Client: How does a nanobody grip a site where a helix, a loop and a strand offer a mix of charges, greasy side chains and bare backbone? The target is the sporulation protein Cse60 from Enterococcaceae.

Target sequence: MKVKMIEGTNSLDTFQLQRGVRRLDTRVNEFLENNPDIEIVTIKQSSASSGDKDDLGSITTVSIFYNEKRASNDNSMV

Starting nanobody: QVQLVESGGGVVQPGRSLRLSCAASGSISSLLNIGWYRQAPGKQRELVASIVSRSGRTNYADSVKGRFTISRDNSKNTMYLQMNSLKPEDTAVYYCYARPRVDELTAELILNDYWGQGTQVTVSS

Predicted complex (target, then binder):
Amino acid sequence: MKVKMIEGTNSLDTFQLQRGVRRLDTRVNEFLENNPDIEIVTIKQSSASSGDKDDLGSITTVSIFYNEKRASNDNSMV
Amino acid sequence: QVQLVESGGGVVQPGRSLRLSCAASGSISSLLNIGWYRQAPGKQRELVASIVSRSGRTNYADSVKGRFTISRDNSKNTMYLQMNSLKPEDTAVYYCYARPRVDELTAELILNDYWGQGTQVTVSS
């Protein structure tokens, strides 16, 4: 079992957009779509904020836990 | 929730063609990946072909490149696997699958792919 960690935010400002920064959920889905042959076990997220105010930015880390190929006993559909 | 129904499997001679279909109960353009897996007796299930739903980019197993073509018709919520130049090694149960898009990130998300019931393809002389 392996983990892919992706750090970012879905709350992009104008500066980030102008520099081509992409939303966190977009980057997560890109990893998943570029790796069709992996088995996703779970996706966990944690967020940290500056802690000062509700409108300050936060940073989220998404951890994608996966297997590089499906095990035979996990391949049963019935 | 999406339901997937396969059709088009059967018994054919080597060198012949089959076309598999997979009808979805929901929009396939809203899914992340759609595609086909297969499992031969005594082997692990393997990815055969997939389509990235948004871009239409395709991916194929090396063993089927140049012989199989995956396609879709979003207006019919149906995807297809055209299997040409079939070989005995292609004998397997073929499963349609779909990967849902992650639309909401929560503290923990278990991502469940959708699967069809499978259709048997047998290539035998």
């Amino acid at each position: 079992m392996k983990v892919k960690m992706i750090e970012g935010t879905n709350s992009l400002d104008t500066f980030q957009l102008q520099r081509g920064v992409r939303r966190l959920d977009t980057r997560v889905n890109e990893f998943l779509e570029n790796n069709p042959d992996i088995e996703i076990v779970t996706i966990k997220q944690s967020s940290a904020s500056s802690g000062d105010k509700d409108d300050l930015g936060s940073i989220t880390t998404v951890s994608i836990f996966y297997n590089e190929k499906r095990a035979s006993n996990d391949n049963s559909m019935v | 929730q999406v339901q997937l129904v396969e059709s088009g499997g059967g018994v054919v001679q080597p060198g012949r063609s089959l076309r598999l279909s997979c009808a979805a109960s929901g929009s396939i353009s809203s899914l992340l990946n759609i595609g086909w897996y297969r499992q031969a007796p005594g082997k692990q299930r393997e990815l055969v072909a997939s389509i990235v739903s948004r871009s239409g980019r395709t991916n194929y197993a090396d063993s089927v490149k140049g012989r199989f073509t995956i396609s879709r018709d979003n207006s019919k919520n149906t995807m297809y696997l055209q299997m040409n130049s079939l070989k005995p090694e292609d004998t397997a149960v073929y499963y349609c699958y779909a990967r849902p898009r992650v639309d909401e990130l929560t503290a923990e998300l278990i991502l469940n792919d959708y699967w069809g019931q499978g259709t048997q393809v047998t290539v035998s002389s």

Consultant: It has to match each kind of surface. Here CDR1 and CDR2 meet the helix around target E33, while CDR3 reaches the loop around target P36 and runs along target strand I40 to Q45. Numbering is sequential, with no antibody scheme, and swaps are always in the binder. All structures and outcomes here are computed predictions, plausible but unconfirmed by measurement.

Client: Are S53V and Y97K harmful or helpful to the complex?

Consultant: Helpful, by prediction. In CDR3, Y97 only grazes target P36, whereas lysine donates a hydrogen bond to its backbone. Framework Y37 also gains a bond to target D37. Position 53 in CDR2 makes no lasting contact either way, though the two swaps' effects cannot be separated. This mutant becomes the working design.

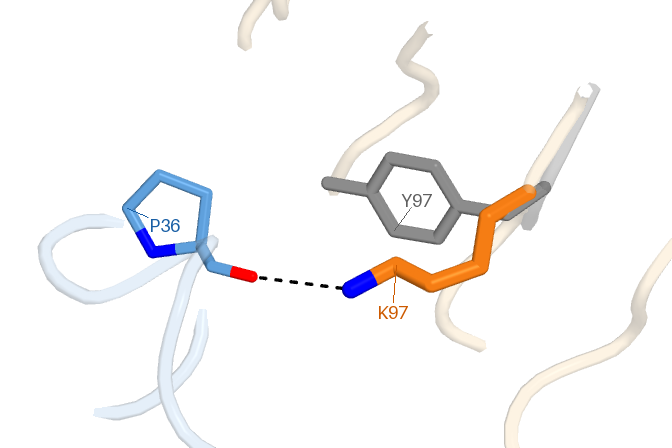
Y97K beside target P36, with the old side chain gray, the new one orange and target residues blue. Each close-up shows one of several predicted models, with close polar atoms joined by dashes; the text counts only contacts that most of the models share.

Client: Gain, loss or no change from R57K with R99M?

Consultant: A large predicted loss, with no reliable placement of the binder. R57 in CDR2 hydrogen-bonds to target N34, and R99 in CDR3 to the backbone of target L32, N35 and I38. Methionine's side chain cannot donate such bonds, which may contribute.

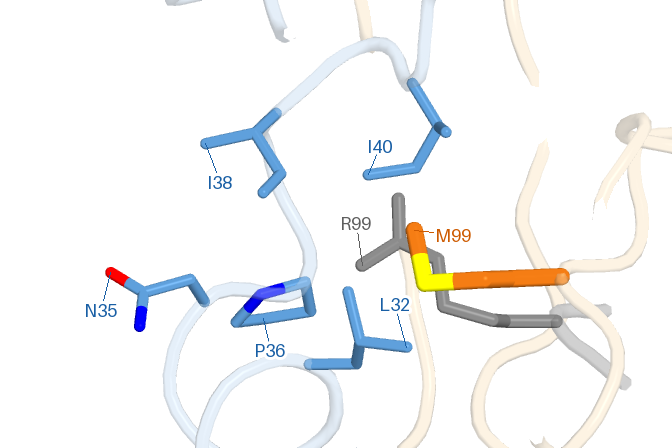
R99M with target L32, N35, P36, I38 and I40.

Client: Which direction does binding move with R54P, R101Q and E108P?

Consultant: Downward, in the model. Both arginines only brush the target helix, but E108 bonds to target T42 and rests against target K44. Proline might distort that stretch of CDR3, although the mutant's pose is too uncertain to tell.

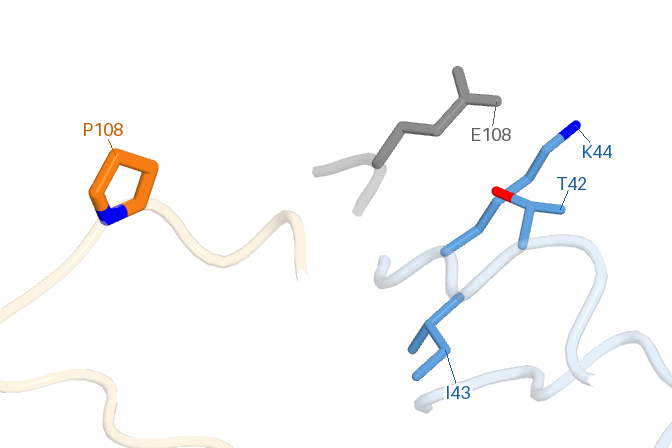
E108P laid onto the earlier pose, with target T42, I43 and K44.

Client: Do L32I, T106K and A107R harm or help?

Consultant: They are predicted to help, and all enter the working design. In CDR1, I32 still lies against target L32 and E33 but leaves target N29. K106, like the threonine, only skims the strand, and R107 keeps alanine's backbone pairing with target Q45. Binder Y37 loses its bond to target D37. These contacts do not explain the gain.

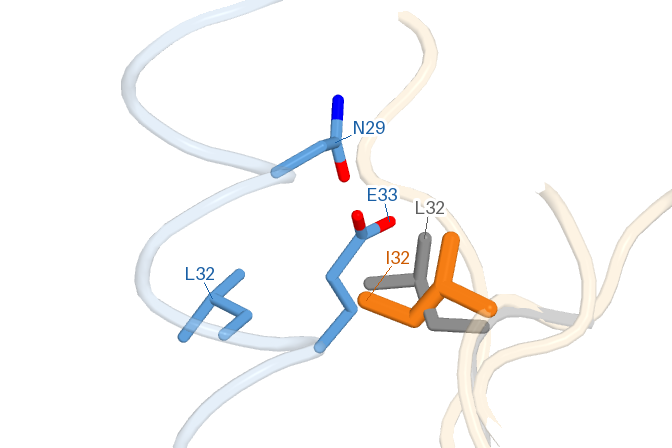
L32I with target N29, L32 and E33.

Client: Is it gain or loss with I32N, E108T and L109M?

Consultant: A computed loss. N32 adds hydrogen bonds to target N29 and E33, and T108 stays against target K44. M109 keeps its backbone bonds but gives up leucine's packing against target I43, while binder R99 loses its packing with target L32. New polar bonds, which cost the removal of water, may not repay lost nonpolar contact.

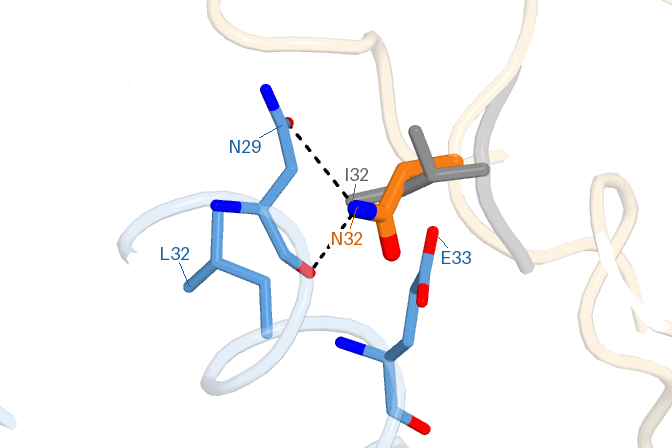
I32N with target N29, L32 and E33.

Client: Which way does binding go with I32L, S50Y, L109I and D113S?

Consultant: Sharply downward, by prediction, leaving no trustworthy pose. Leucine at 32 is tolerated in the starting design, and D113 has no stable contact. Suspicion therefore falls on tyrosine crowding target P36, where small S50 sits, or on isoleucine fitting target I43 less well than L109.

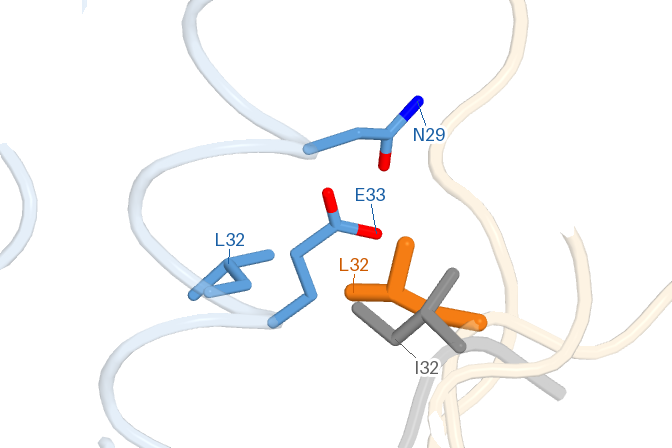
I32L with target N29, L32 and E33.

Client: Are R54K, L105S and L109D harmful or helpful?

Consultant: Very harmful in the model, and the binder shifts. In the working design R54 forms a salt bridge with target E33, which lysine hardly reaches. L105 nestles against target L24, D25 and V62, and L109 against target I43. Their polar replacements hold no contact, suggesting that these patches need nonpolar partners.

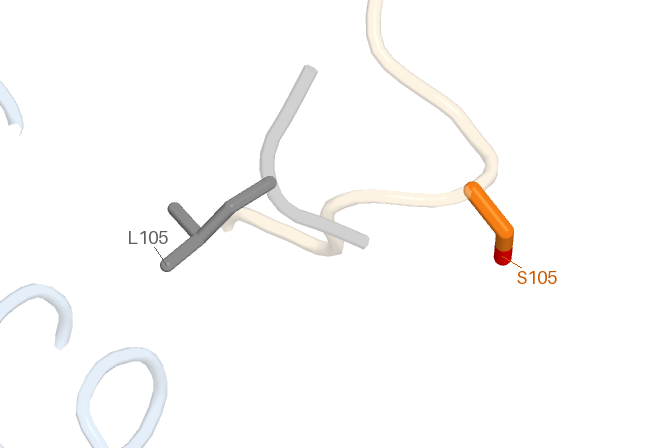
L105S, with the old binder laid onto the new pose and no target residue near enough to draw.

Client: Gain, loss or no change from K97M, R99Y and L105Y?

Consultant: A heavy loss is expected, with the placement unresolved. K97 and R99 both donate hydrogen bonds to the backbone around target P36, a network that methionine and tyrosine are unlikely to reproduce. Tyrosine may also be too bulky for the place L105 fills.

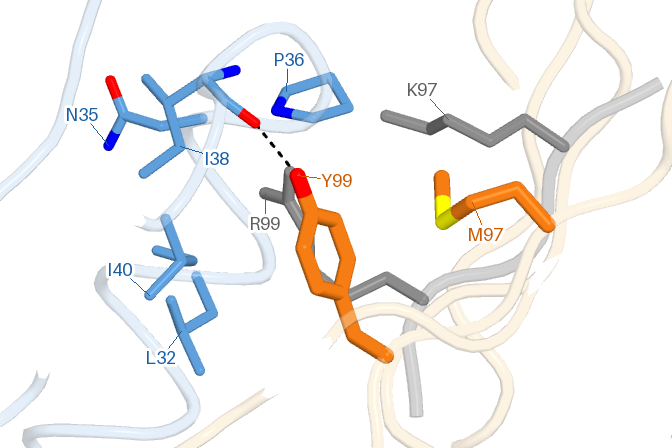
R99Y and K97M with target L32, N35, P36, I38 and I40.

Client: Where does binding move with R99N, V102A, L105I and E108F?

Consultant: Far downward, as computed, and no dependable pose emerges. Asparagine is probably too short to span R99's backbone partners. However, V102 bonds through its backbone to target N29, L105 touches target V62 and E108 lies along target K44, so no single swap can be blamed.

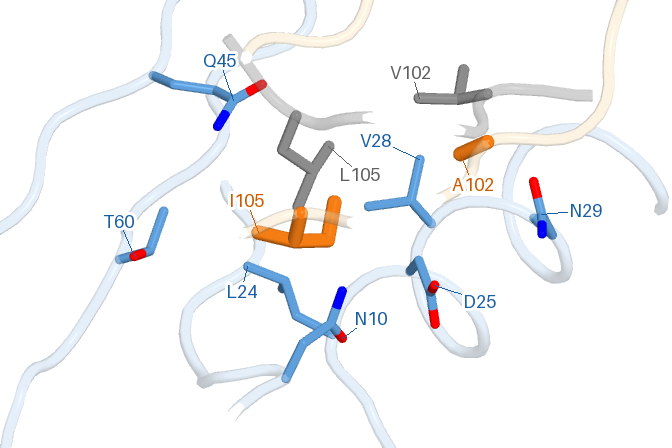
L105I and V102A with nearby target residues, including L24, D25, N29 and Q45.

Client: Do K97M, L105Q and I110N help or harm the complex?

Consultant: They are predicted to harm it badly. The new contacts are uncertain, but methionine cannot make K97's bond to target P36. The other swaps put polar amides where L105 meets target L24 and V62, and where I110 meets target T42.

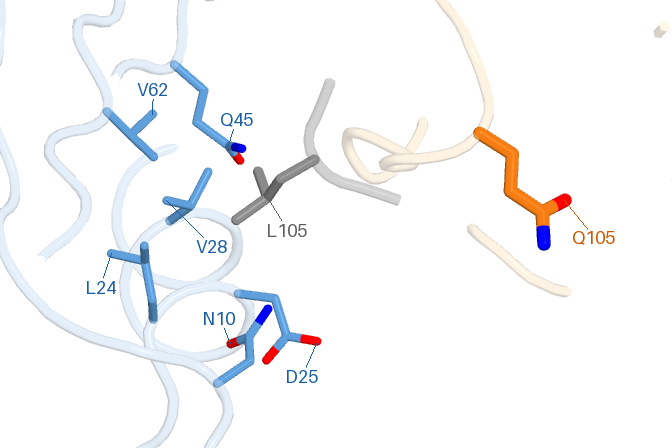
L105Q laid onto the earlier pose, with target residues including L24, D25 and V62.

Client: Gain or loss from S50G, R99P and L105M?

Consultant: A large modelled loss, without a settled pose. Glycine removes the side chain touching target P36, and proline removes R99's hydrogen-bond donors while constraining CDR3. Methionine keeps position 105 nonpolar, but its own effect is hidden.

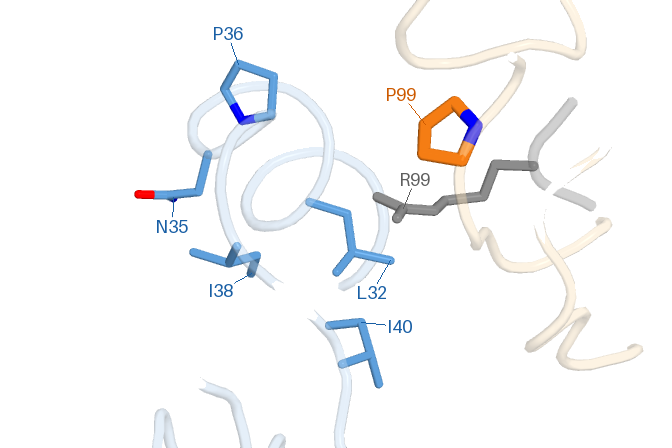
R99P with target L32, N35, P36, I38 and I40.

Client: Which direction does binding take with I32F, R54F and R57K?

Consultant: Steeply downward in the prediction, which cannot place the binder reliably. All three face the target helix. Phenylalanine may crowd the spot I32 fills and cannot replace R54's salt bridge to target E33, while lysine may miss R57's bond to target N34.

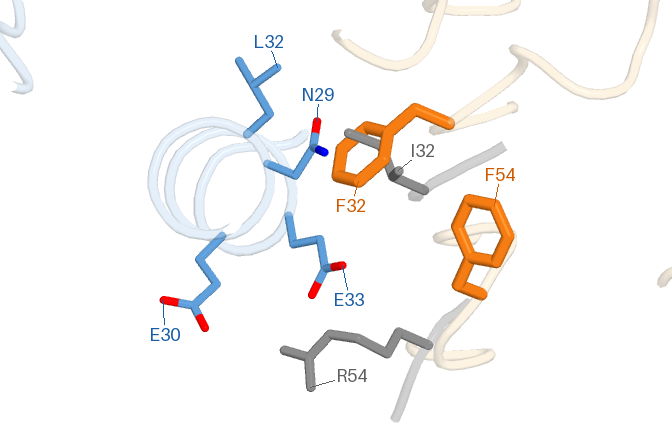
I32F and R54F with target N29, E30, L32 and E33.

Client: Are R54N, K106N, E108L and L111K harmful or helpful?

Consultant: Strongly harmful, by computation, with a shifted pose. N54 only grazes target E33, so the salt bridge is gone, and positions 106, 108 and 111 lose touch with the strand. L111 normally covers target I40 and I43, probably a poor setting for a charged lysine.

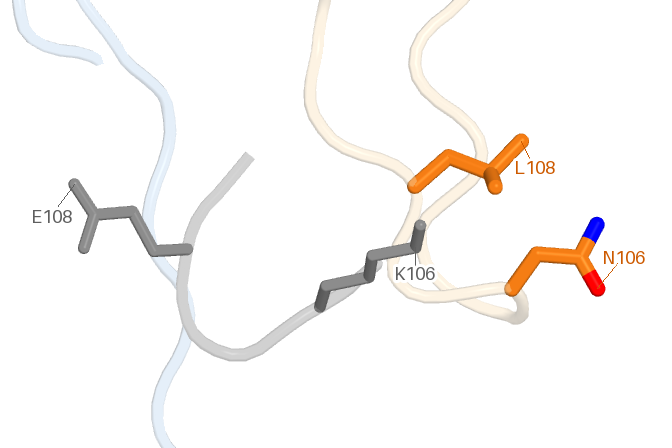
E108L and K106N, with the old binder laid onto the new pose and no target residue near enough to draw.

Client: Gain, loss or no change from R57L and I110R?

Consultant: A severe predicted loss, with no clear pose. Leucine cannot make R57's hydrogen bond to target N34, and arginine puts a long, charged side chain where I110 rests on target T42. This mutant alone cannot tell us which matters.

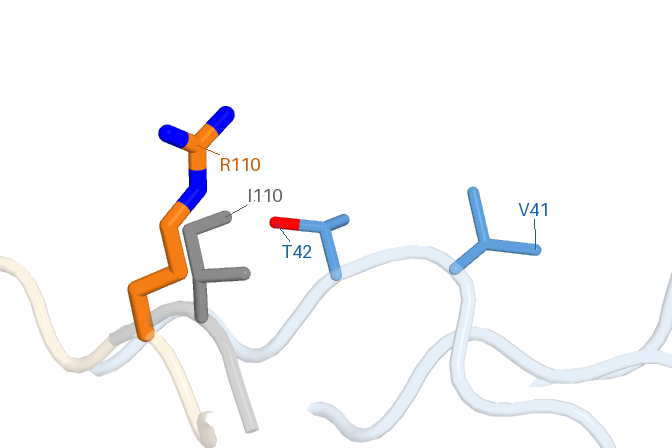
I110R with target V41 and T42.

Client: Which way does binding move with I34M, S55T, L105I and I110R?

Consultant: Upward, in the model, and all four join the working design. I105 keeps contact with target V62 but trades target L24 and D25 for I43, K44 and Q45 on the strand. Binder K106 gains a backbone bond to target Q45 and binder V102 settles against target L32, though L109 loses its packing with target I43. R110 only brushes target V41, and M34 in CDR1 and T55 in CDR2 make no lasting contact, like their predecessors.

Better seating of CDR3 is a plausible cause. Since L105I and I110R also appear in losing mutants, their companions there probably matter.

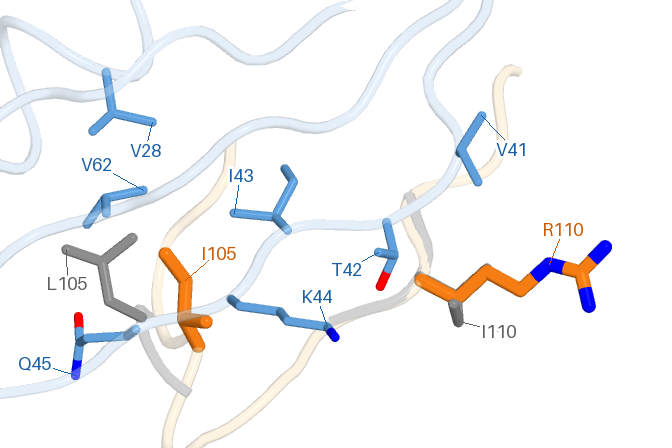
L105I and I110R with target V28, V41 through Q45, and V62.

Client: Do K97S, I105V and R107L harm or help?

Consultant: They are expected to harm. Serine loses K97's bond to target P36, and the shorter V105 stays on the strand but no longer reaches target V62. L107 preserves the backbone pairing with target Q45, so the two shortened side chains are likelier causes.

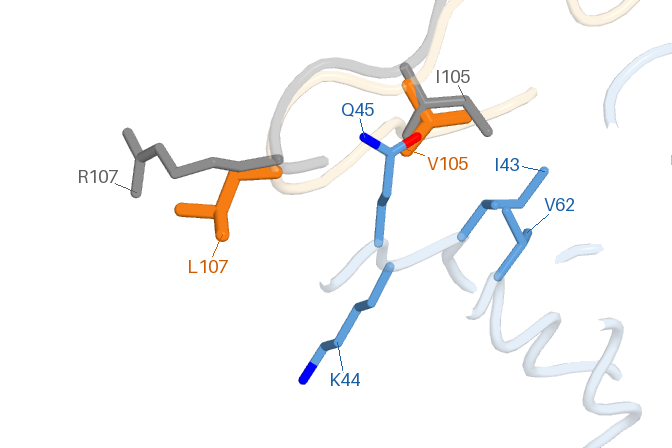
I105V and R107L with target I43, K44, Q45 and V62.

Client: Gain or loss from R54D, R99W and L111D?

Consultant: A large computed loss, with no credible pose. R54 now pairs with target E30 and E33, which should repel aspartate. Tryptophan cannot match R99's spread of hydrogen bonds, and D111 would bring charge to target I40 and I43.

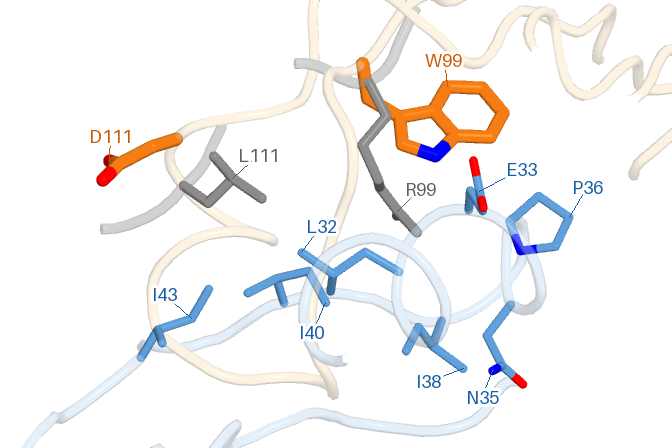
R99W and L111D laid onto the earlier pose, with target residues including L32, P36, I40 and I43.

Client: Which design comes out best overall?

Consultant: The working design carrying L32I, I34M, S53V, S55T, Y97K, L105I, T106K, A107R and I110R. It is predicted to be far better than the start, with moderate confidence in its interface.

Final sequence: QVQLVESGGGVVQPGRSLRLSCAASGSISSLINMGWYRQAPGKQRELVASIVVRTGRTNYADSVKGRFTISRDNSKNTMYLQMNSLKPEDTAVYYCKARPRVDEIKRELRLNDYWGQGTQVTVSS

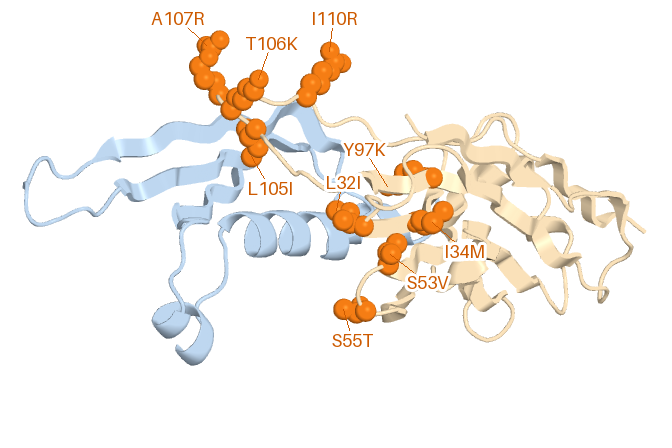
The final complex, with the target pale blue, the binder pale orange and side chains that differ from the start as orange spheres.

Client: So what does this target want from a binder?

Consultant: The predictions favor long hydrogen-bond donors, K97 and R99, for the backbone around target P36. At the helix they favor R54 opposite target E30 and E33, and a compact nonpolar residue at binder position 32. Along the strand they favor backbone bonds from binder positions 106, 107 and 109, with I105 reaching target V62 and L111 covering target I40 and I43. R57, E108 and L109 also seem worth keeping, since every mutant replacing one fares worse.

They disfavor replacing R99, putting polar or charged side chains at 105, 109 or 111, and adding aromatic bulk at 32 or 50. Because every mutant combines swaps, each of these preferences remains an inference.